# Fitting a nanobody to a DUF192 domain-containing protein

A glycine gives this site its character. With no side chain, it leaves a stretch of strand backbone open to a binder, close to hydrophobic residues on the strands and a lysine on a helix. The target is a DUF192 domain-containing protein from Gammaproteobacteria.

Target sequence: MKRSLFSIILLATTYQASAEPCMVIFEHGQLITLPAAVTQADQVKGMSGDNSSTGLILAWKTAEPRAVWMKDTSNQLTAAFIGADGVIQSIQDMQPNTDTAHSSLHPTIAIIEMRTEKFKQFRLSKGDKIISSQCFPLK

Starting nanobody (VHH): QLQLVESGGGLVQAGGSLRLSCTASGSTDAMGWFRQGPGKEREFVAVIIWSGGSTYYVDSVKGRFTISRDNAKNTLYLQMNSLKSEDTAVYYCAATETVEDTLWRYWGKGTRVTVSS

All structures and binding effects described here come from computational prediction, and none from an experiment. Residues are numbered sequentially along each chain, without an antibody numbering scheme.

That glycine is target Gly29, and binder Phe34, Phe44 and Trp104 gather around it in the starting model. Every mutation is in the binder, and each variant is built on and compared with the incumbent, the best design so far.

## p.Thr102Ile

Binder Thr102, in the CDR3 loop, rests against target Leu31, Ile32 and Phe122. With isoleucine there, the variant is predicted to bind more weakly and is dropped. It has no reliable placement on the target, so contacts cannot explain the loss, but hydrophobic neighbours apparently do not guarantee that a more hydrophobic side chain will fit.

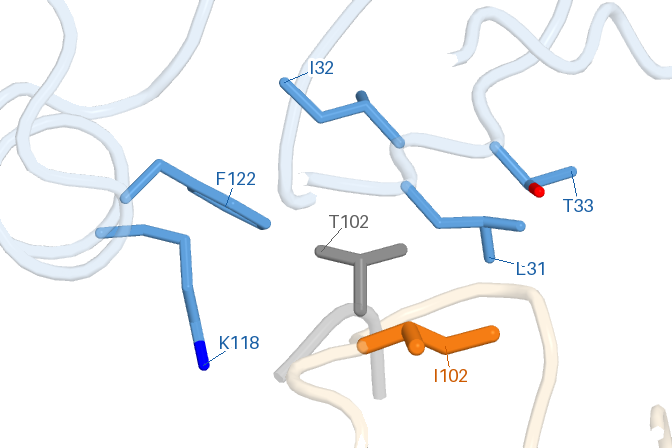
Mutation p.Thr102Ile, with the old side chain in gray, the new one in orange, and target Leu31, Ile32, Thr33, Lys118 and Phe122 in blue. Only one of the repeated predictions is pictured each time, with dashes for its possible hydrogen bonds; the discussion ignores those that don't recur across predictions.

## p.Val47Pro + p.Asp101Asn

Binder Val47 grazes target Ile25 and Leu31, while Asp101 forms a salt bridge with target Lys118. The pair is predicted to bind more weakly, and the starting design stays. No dependable complex emerges. Asparagine removes the negative charge and proline may distort the binder's strand, so either could be responsible.

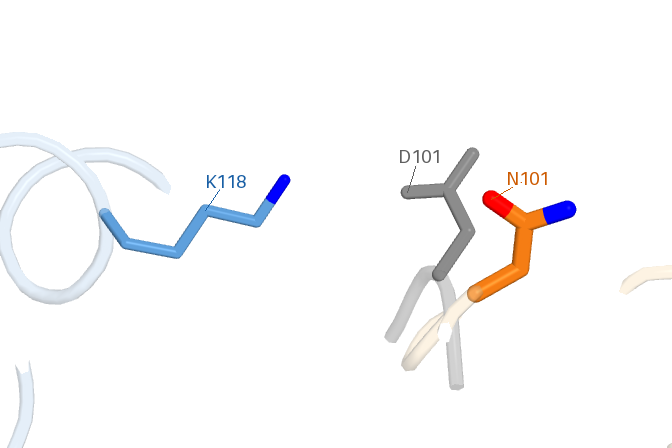
Mutation p.Asp101Asn beside target Lys118.

## p.Ala30Phe

In CDR1, binder Ala30 makes only glancing contact with target Leu31. The phenylalanine variant is predicted to bind more weakly and is set aside. Its position on the target is uncertain, though a plausible reading is that a ring needs more room than this spot offers.

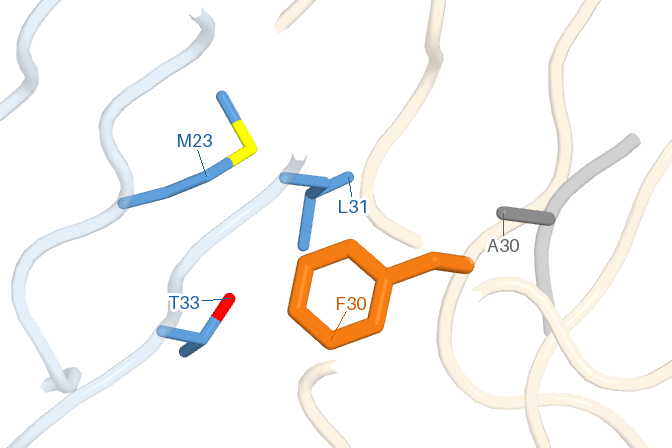
Mutation p.Ala30Phe with target Met23, Leu31 and Thr33.

## p.Val99Tyr

Binder Val99 lies against target Thr33. Given a tyrosine instead, the nanobody is predicted to bind more weakly, so valine stays. The new contacts cannot be trusted. A compact side chain may simply meet the threonine's methyl group better than a long aromatic one.

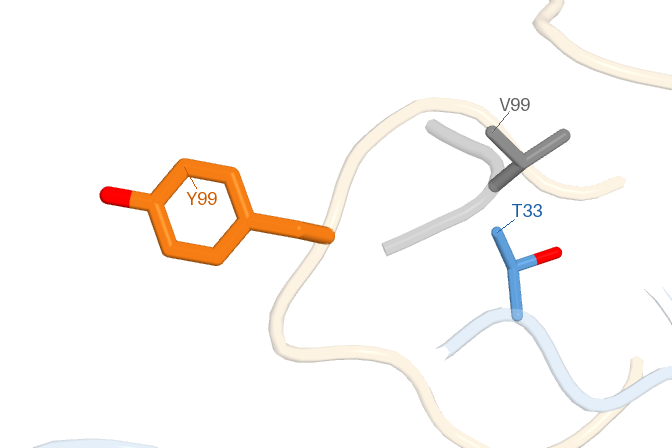
Mutation p.Val99Tyr near target Thr33, with the variant overlaid on the incumbent's pose.

## p.Tyr56Glu + p.Val99Gln + p.Asp101Lys

Binder Tyr56, at the edge of CDR2, contacts target Ile25 and Ser132. Val99 meets target Thr33, and Asp101 pairs with target Lys118. This variant is predicted to bind far more weakly and is discarded, with no clear binding mode. Lysine at 101 would turn attraction into repulsion, and the other mutations put strongly polar groups at packing positions. Their shares of the loss cannot be separated.

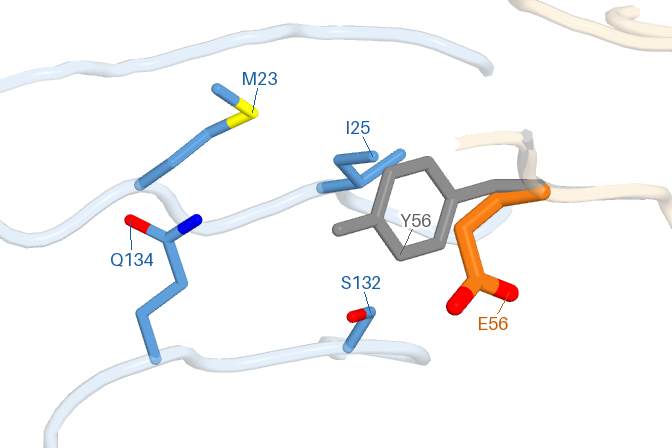
Mutation p.Tyr56Glu, overlaid on the incumbent's pose, with target Met23, Ile25, Ser132 and Gln134.

## p.Asp101Gln + p.Thr102Lys + p.Leu103Thr

These consecutive CDR3 residues reach the target's helix: Asp101 pairs with Lys118, Thr102 touches Phe122 as well as strand residues Leu31 and Ile32, and Leu103 leans on Gln121 and Phe122. With all three replaced, the binder is predicted to bind much more weakly, and none is kept. The model settles on no convincing arrangement. Losing the acid, adding a positive charge near target Lys118 and shortening the leucine could each contribute.

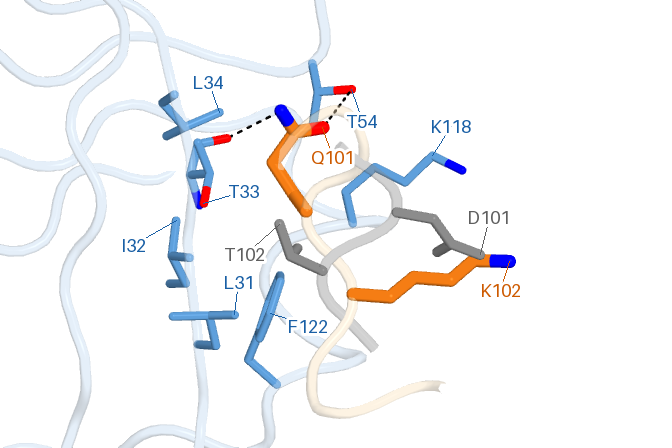
Mutations p.Asp101Gln + p.Thr102Lys among target Leu31, Ile32, Thr33, Lys118 and Phe122.

## p.Ala30Arg + p.Ile49Val + p.Tyr56Asn

Binder Ala30 brushes target Leu31, Ile49 sits against target Met23, and Tyr56 covers target Ile25 and Ser132. The combination is predicted to bind far more weakly, leaving the incumbent in place. Without a credible pose the cause is conjecture, but these mutations trim nonpolar surface and introduce a bulky charge opposite largely hydrophobic strands.

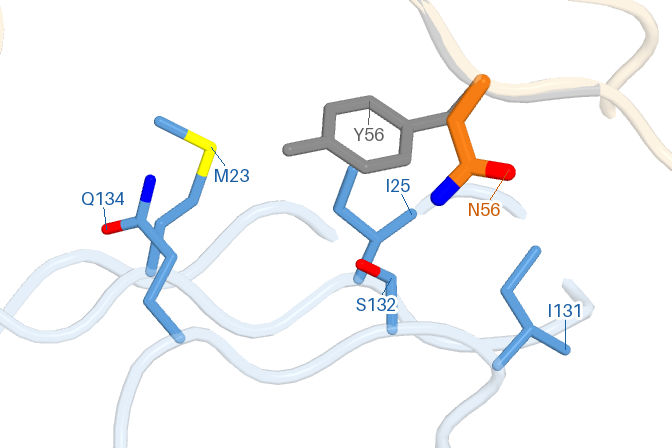
Mutation p.Tyr56Asn, superimposed on the incumbent's pose, with target Met23, Ile25, Ile131, Ser132 and Gln134.

## p.Tyr56Lys

Here binder Tyr56 changes alone, giving up the ring that lies on target Ile25 and Ser132. The lysine variant is predicted to bind far more weakly and is rejected. It cannot be placed with confidence. One likely difficulty is the cost of taking a charged group out of water to put it beside an isoleucine.

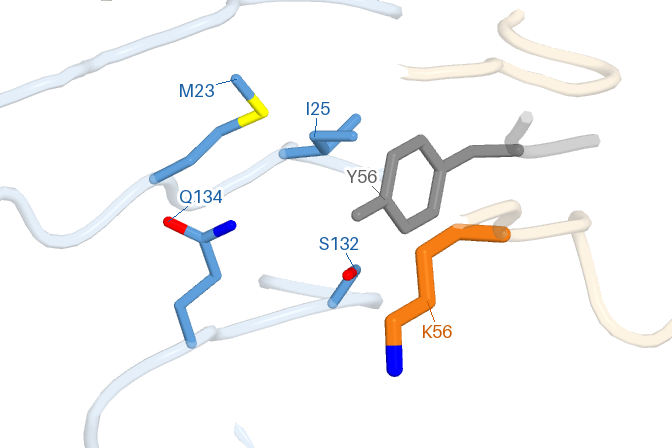
Mutation p.Tyr56Lys facing target Met23, Ile25, Ser132 and Gln134.

## p.Val99Pro

Proline replaces binder Val99, the neighbour of target Thr33. The result is predicted to bind much more weakly, and valine again remains. No trustworthy contacts are available. Since the two residues are similar in size, the cause may lie in the backbone: proline restricts its angles and removes an amide hydrogen, which could reshape CDR3.

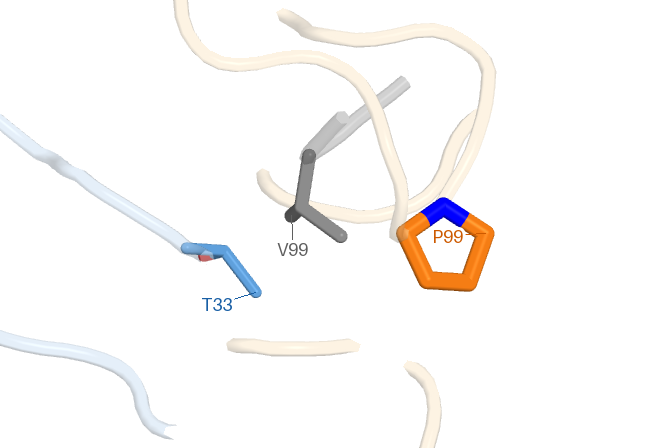
Mutation p.Val99Pro next to target Thr33.

## p.Tyr56Trp

Binder Tyr56, on target Ile25 and Ser132, is exchanged for another aromatic residue. With tryptophan, the nanobody is predicted to bind far more weakly, so the starting design holds. The pose is unresolved. Aromatic character is evidently not enough here, and the larger ring system may be hard to accommodate.

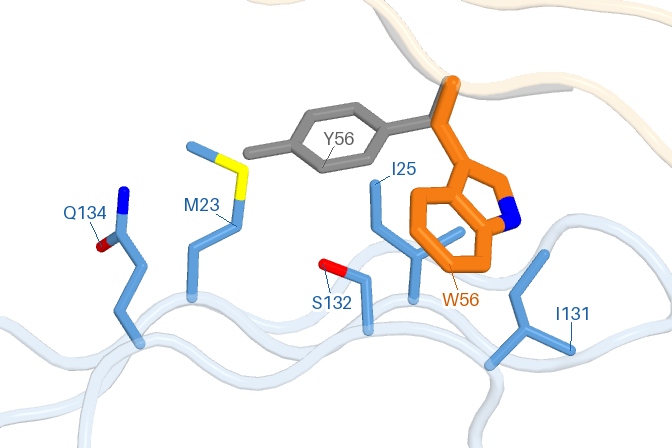
Mutation p.Tyr56Trp, laid over the incumbent's pose, with target Met23, Ile25, Ile131, Ser132 and Gln134.

## p.Trp104Ala

Binder Trp104 hydrogen-bonds to the backbone of target Gly29 and rests on target Leu31. Cut back to alanine, it gives a variant that is predicted to bind more weakly and is not retained. Although no firm pose results, the chemistry suggests a reason: a methyl group offers neither the indole's hydrogen-bond donor nor its broad surface.

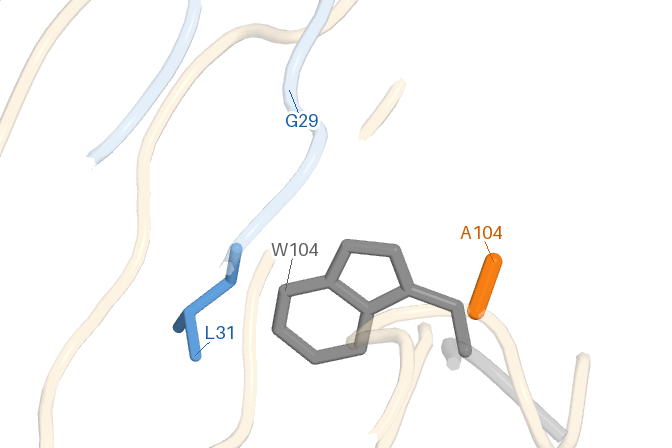
Mutation p.Trp104Ala, overlaid on the incumbent's pose, with target Gly29 and Leu31.

## p.Thr96Ile

Binder Thr96, near the start of CDR3, has no consistent contact with the target. The isoleucine variant is predicted to bind more tightly and becomes the incumbent.

Ile96 now reaches target Leu31, and the surrounding contacts adjust. Binder Thr102 gains a hydrogen bond to the Leu31 backbone, while binder Trp104 stops packing against that leucine. Binder Arg105 also comes near target Lys118, a pairing of like charges. The new hydrophobic contact and hydrogen bond presumably outweigh these costs.

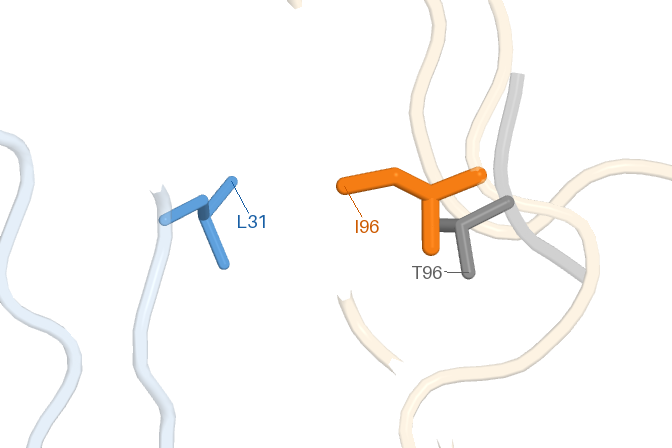
Mutation p.Thr96Ile beside target Leu31.

## p.Tyr56Val + p.Thr102Tyr

In this incumbent, binder Tyr56 touches target Met23, Ile25 and Ser132, while Thr102 lies against target Leu31 and bonds to its backbone. The double variant is predicted to bind more tightly, and both mutations are carried forward.

Val56 keeps target Ile25 and Ser132 and trades Met23 for Ile131, suggesting that a short branched side chain suits the two isoleucines. Tyr102 leaves Leu31, hydrogen-bonds to the backbone of target Thr33, and contacts target Thr33, Thr54 and Phe122. This comparison alone cannot assign the gain to either mutation.

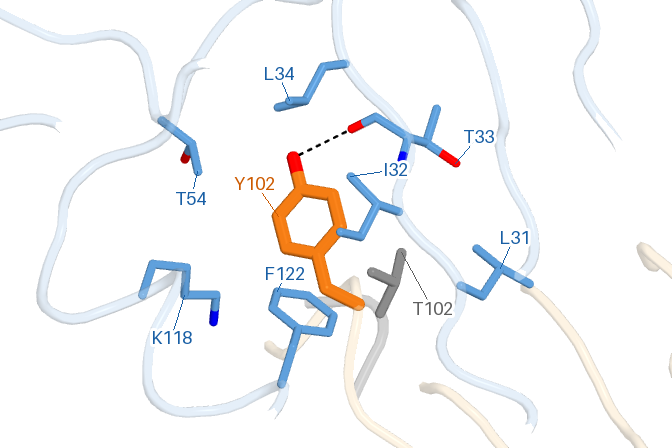
Mutation p.Thr102Tyr among target Leu31, Thr33, Thr54, Lys118 and Phe122.

## p.Val56Tyr

Binder Val56, against target Ile25, Ile131 and Ser132, returns to tyrosine while Tyr102 stays. This variant is predicted to bind more weakly, so valine is kept. Tyrosine still meets Ile25 and Ser132 but misses Ile131. The single change isolates a preference for valine in this background, probably owing to that nonpolar contact.

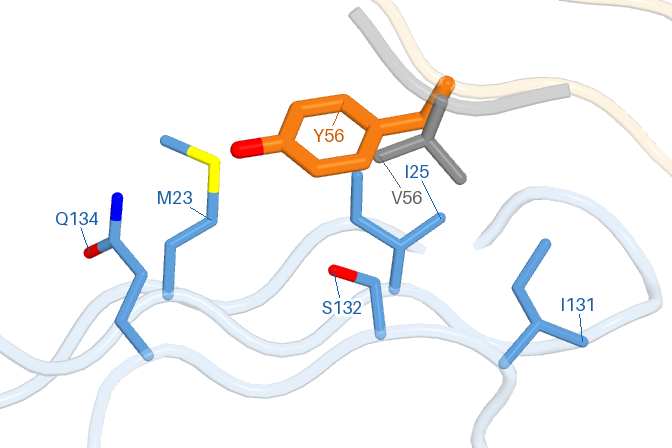
Mutation p.Val56Tyr with target Met23, Ile25, Ile131, Ser132 and Gln134.

## p.Val56Tyr + p.Tyr102Ile + p.Leu103Arg

Binder Val56 sits on target Ile25, Ile131 and Ser132. Tyr102 bonds to the target's Thr33 backbone and touches Thr33, Thr54 and Phe122, and Leu103 meets target Gln121 and Phe122. Changed together, they yield a variant predicted to bind far more weakly, and the incumbent stands.

There is no reliable complex to inspect. Tyrosine at 56 is already unfavorable alone, isoleucine at 102 has no hydroxyl for hydrogen bonding, and arginine brings positive charge toward the helix bearing target Lys118. All three may play a part.

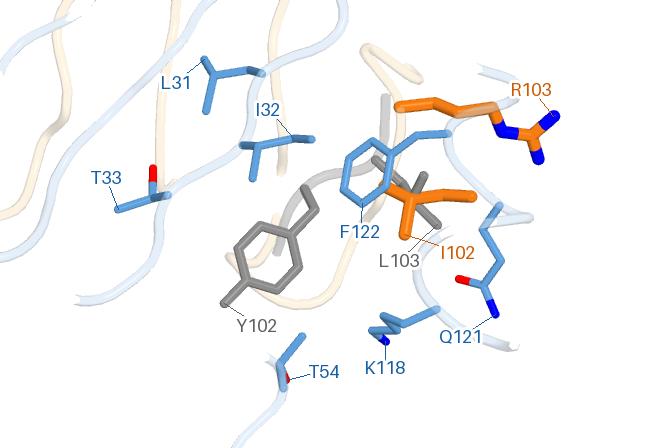
Mutations p.Tyr102Ile + p.Leu103Arg with target Leu31, Thr33, Thr54, Lys118, Gln121 and Phe122.

## p.Asp29Phe + p.Gly52Ser + p.Tyr102Thr

Binder Asp29 and Gly52 make no lasting target contact, whereas Tyr102 bonds to the target's Thr33 backbone and lies against Thr33, Thr54 and Phe122. The variant is predicted to bind more tightly and takes over as incumbent with all three mutations.

Binder Phe29 settles against target Met23, Ser52 remains without a steady partner, and Thr102 recovers its packing and backbone hydrogen bond at target Leu31. Aromatic rings pair well with methionine's polarizable sulfur, which makes Phe29 an attractive explanation, but its effect is not isolated.

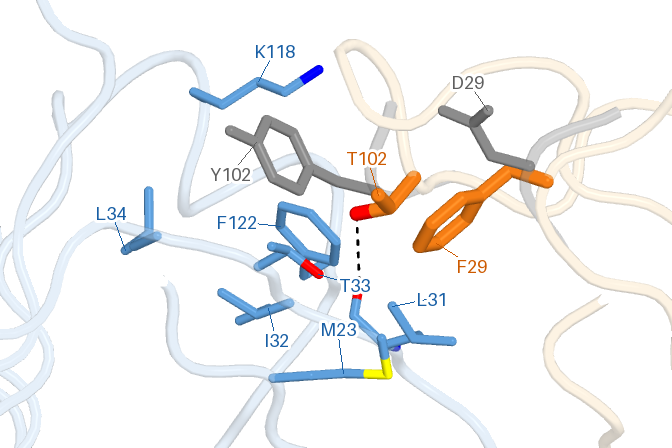
Mutations p.Asp29Phe + p.Tyr102Thr with target Met23, Leu31, Ile32, Thr33 and Phe122.

## p.Trp104Ala in the Phe29 background

Binder Trp104 now engages the target only through its hydrogen bond to the Gly29 backbone. With alanine in its place, the nanobody is predicted to bind far more weakly, and tryptophan stays.

Ala104 makes no stable contact, and the binder shifts. Its Phe29 leaves target Met23, and its Phe44 leaves target His28 and Gly29. New contacts fail to compensate: binder Val56 with target Met23, binder Thr102 with target Phe122, and a backbone hydrogen bond from binder Tyr57 to target Ser132. The tryptophan seems to help orient the whole interface.

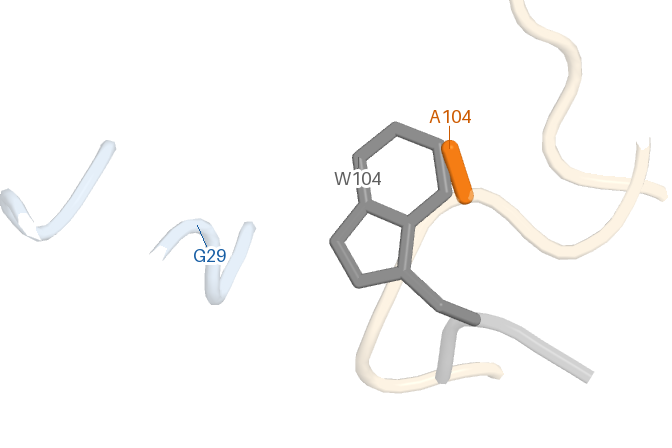
Mutation p.Trp104Ala beside target Gly29.

## p.Ile49Thr + p.Val99Pro + p.Leu103Gly

Binder Ile49 contacts target Met23, Val99 contacts target Thr33, and Leu103 contacts target Gln121 and Phe122. The triple variant is predicted to bind much more weakly and is not adopted.

Thr49 still touches Met23, but Pro99 and Gly103 lose their hold and the binder moves. Its Phe29 slides from target Met23 to Thr33, and its Phe44 parts from target His28 and Gly29. Binder Val56 picks up Met23, and binder Ser54 hydrogen-bonds to target Glu20. Lost CDR3 packing plausibly drives the rearrangement, although the mutation at 49 may contribute.

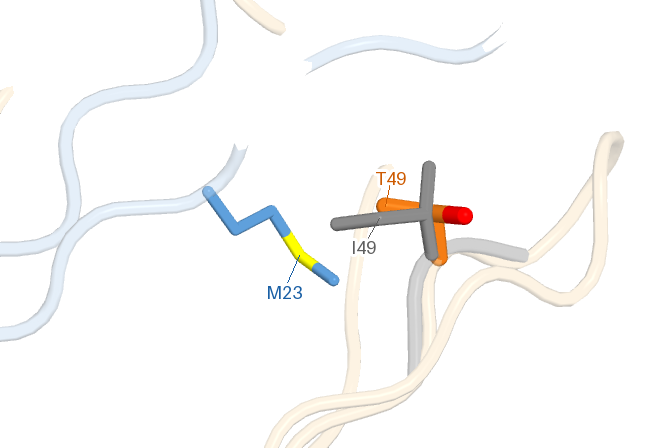
Mutation p.Ile49Thr near target Met23, with the incumbent overlaid on the variant's pose.

## The resulting design

The best design overall carries p.Asp29Phe + p.Gly52Ser + p.Tyr56Val + p.Thr96Ile and is predicted to bind far more tightly than the start, with a confidently modelled interface.

Final sequence: QLQLVESGGGLVQAGGSLRLSCTASGSTFAMGWFRQGPGKEREFVAVIIWSSGSTVYVDSVKGRFTISRDNAKNTLYLQMNSLKSEDTAVYYCAAIETVEDTLWRYWGKGTRVTVSS

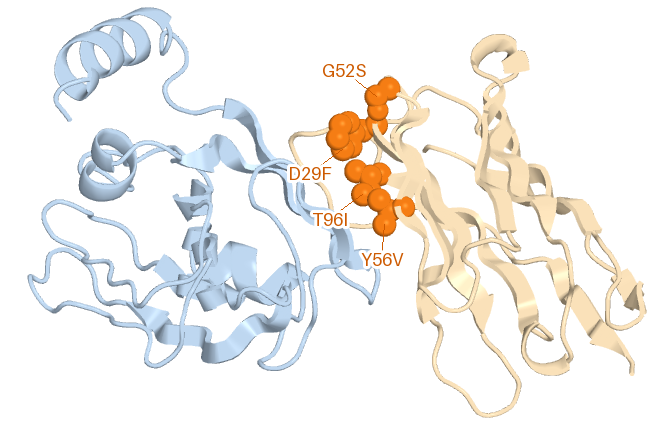
The final complex, with the target in pale blue, the binder in pale orange, and the side chains that differ from the start as orange spheres.

## What this target wants from a binder

The predictions favor nonpolar side chains fitted to the target's strands: binder Ile96 on Leu31, Val56 on Ile25 and Ile131, Val99 on Thr33, and Phe29 and Ile49 on Met23. Single mutations support the choices at 56, 96 and 99, whereas those at 29 and 49 rest on combined changes. Around target Gly29, the models keep the aromatic binder residues Phe34, Phe44 and Trp104, with the tryptophan bonding to the backbone.

Toward the helix, they favor an acid at binder 101 for target Lys118 and a leucine at 103 for target Gln121 and Phe122, though neither is tested alone. Binder position 102 appears to suit a hydroxyl-bearing residue, threonine or tyrosine, each of which can bond to the target's backbone.

In the binder, the predictions argue against lysine or tryptophan at 56, bulk at 30, proline or tyrosine at 99, isoleucine at 102 and loss of the tryptophan at 104. More tentatively, they also disfavor positive charge at 101 to 103.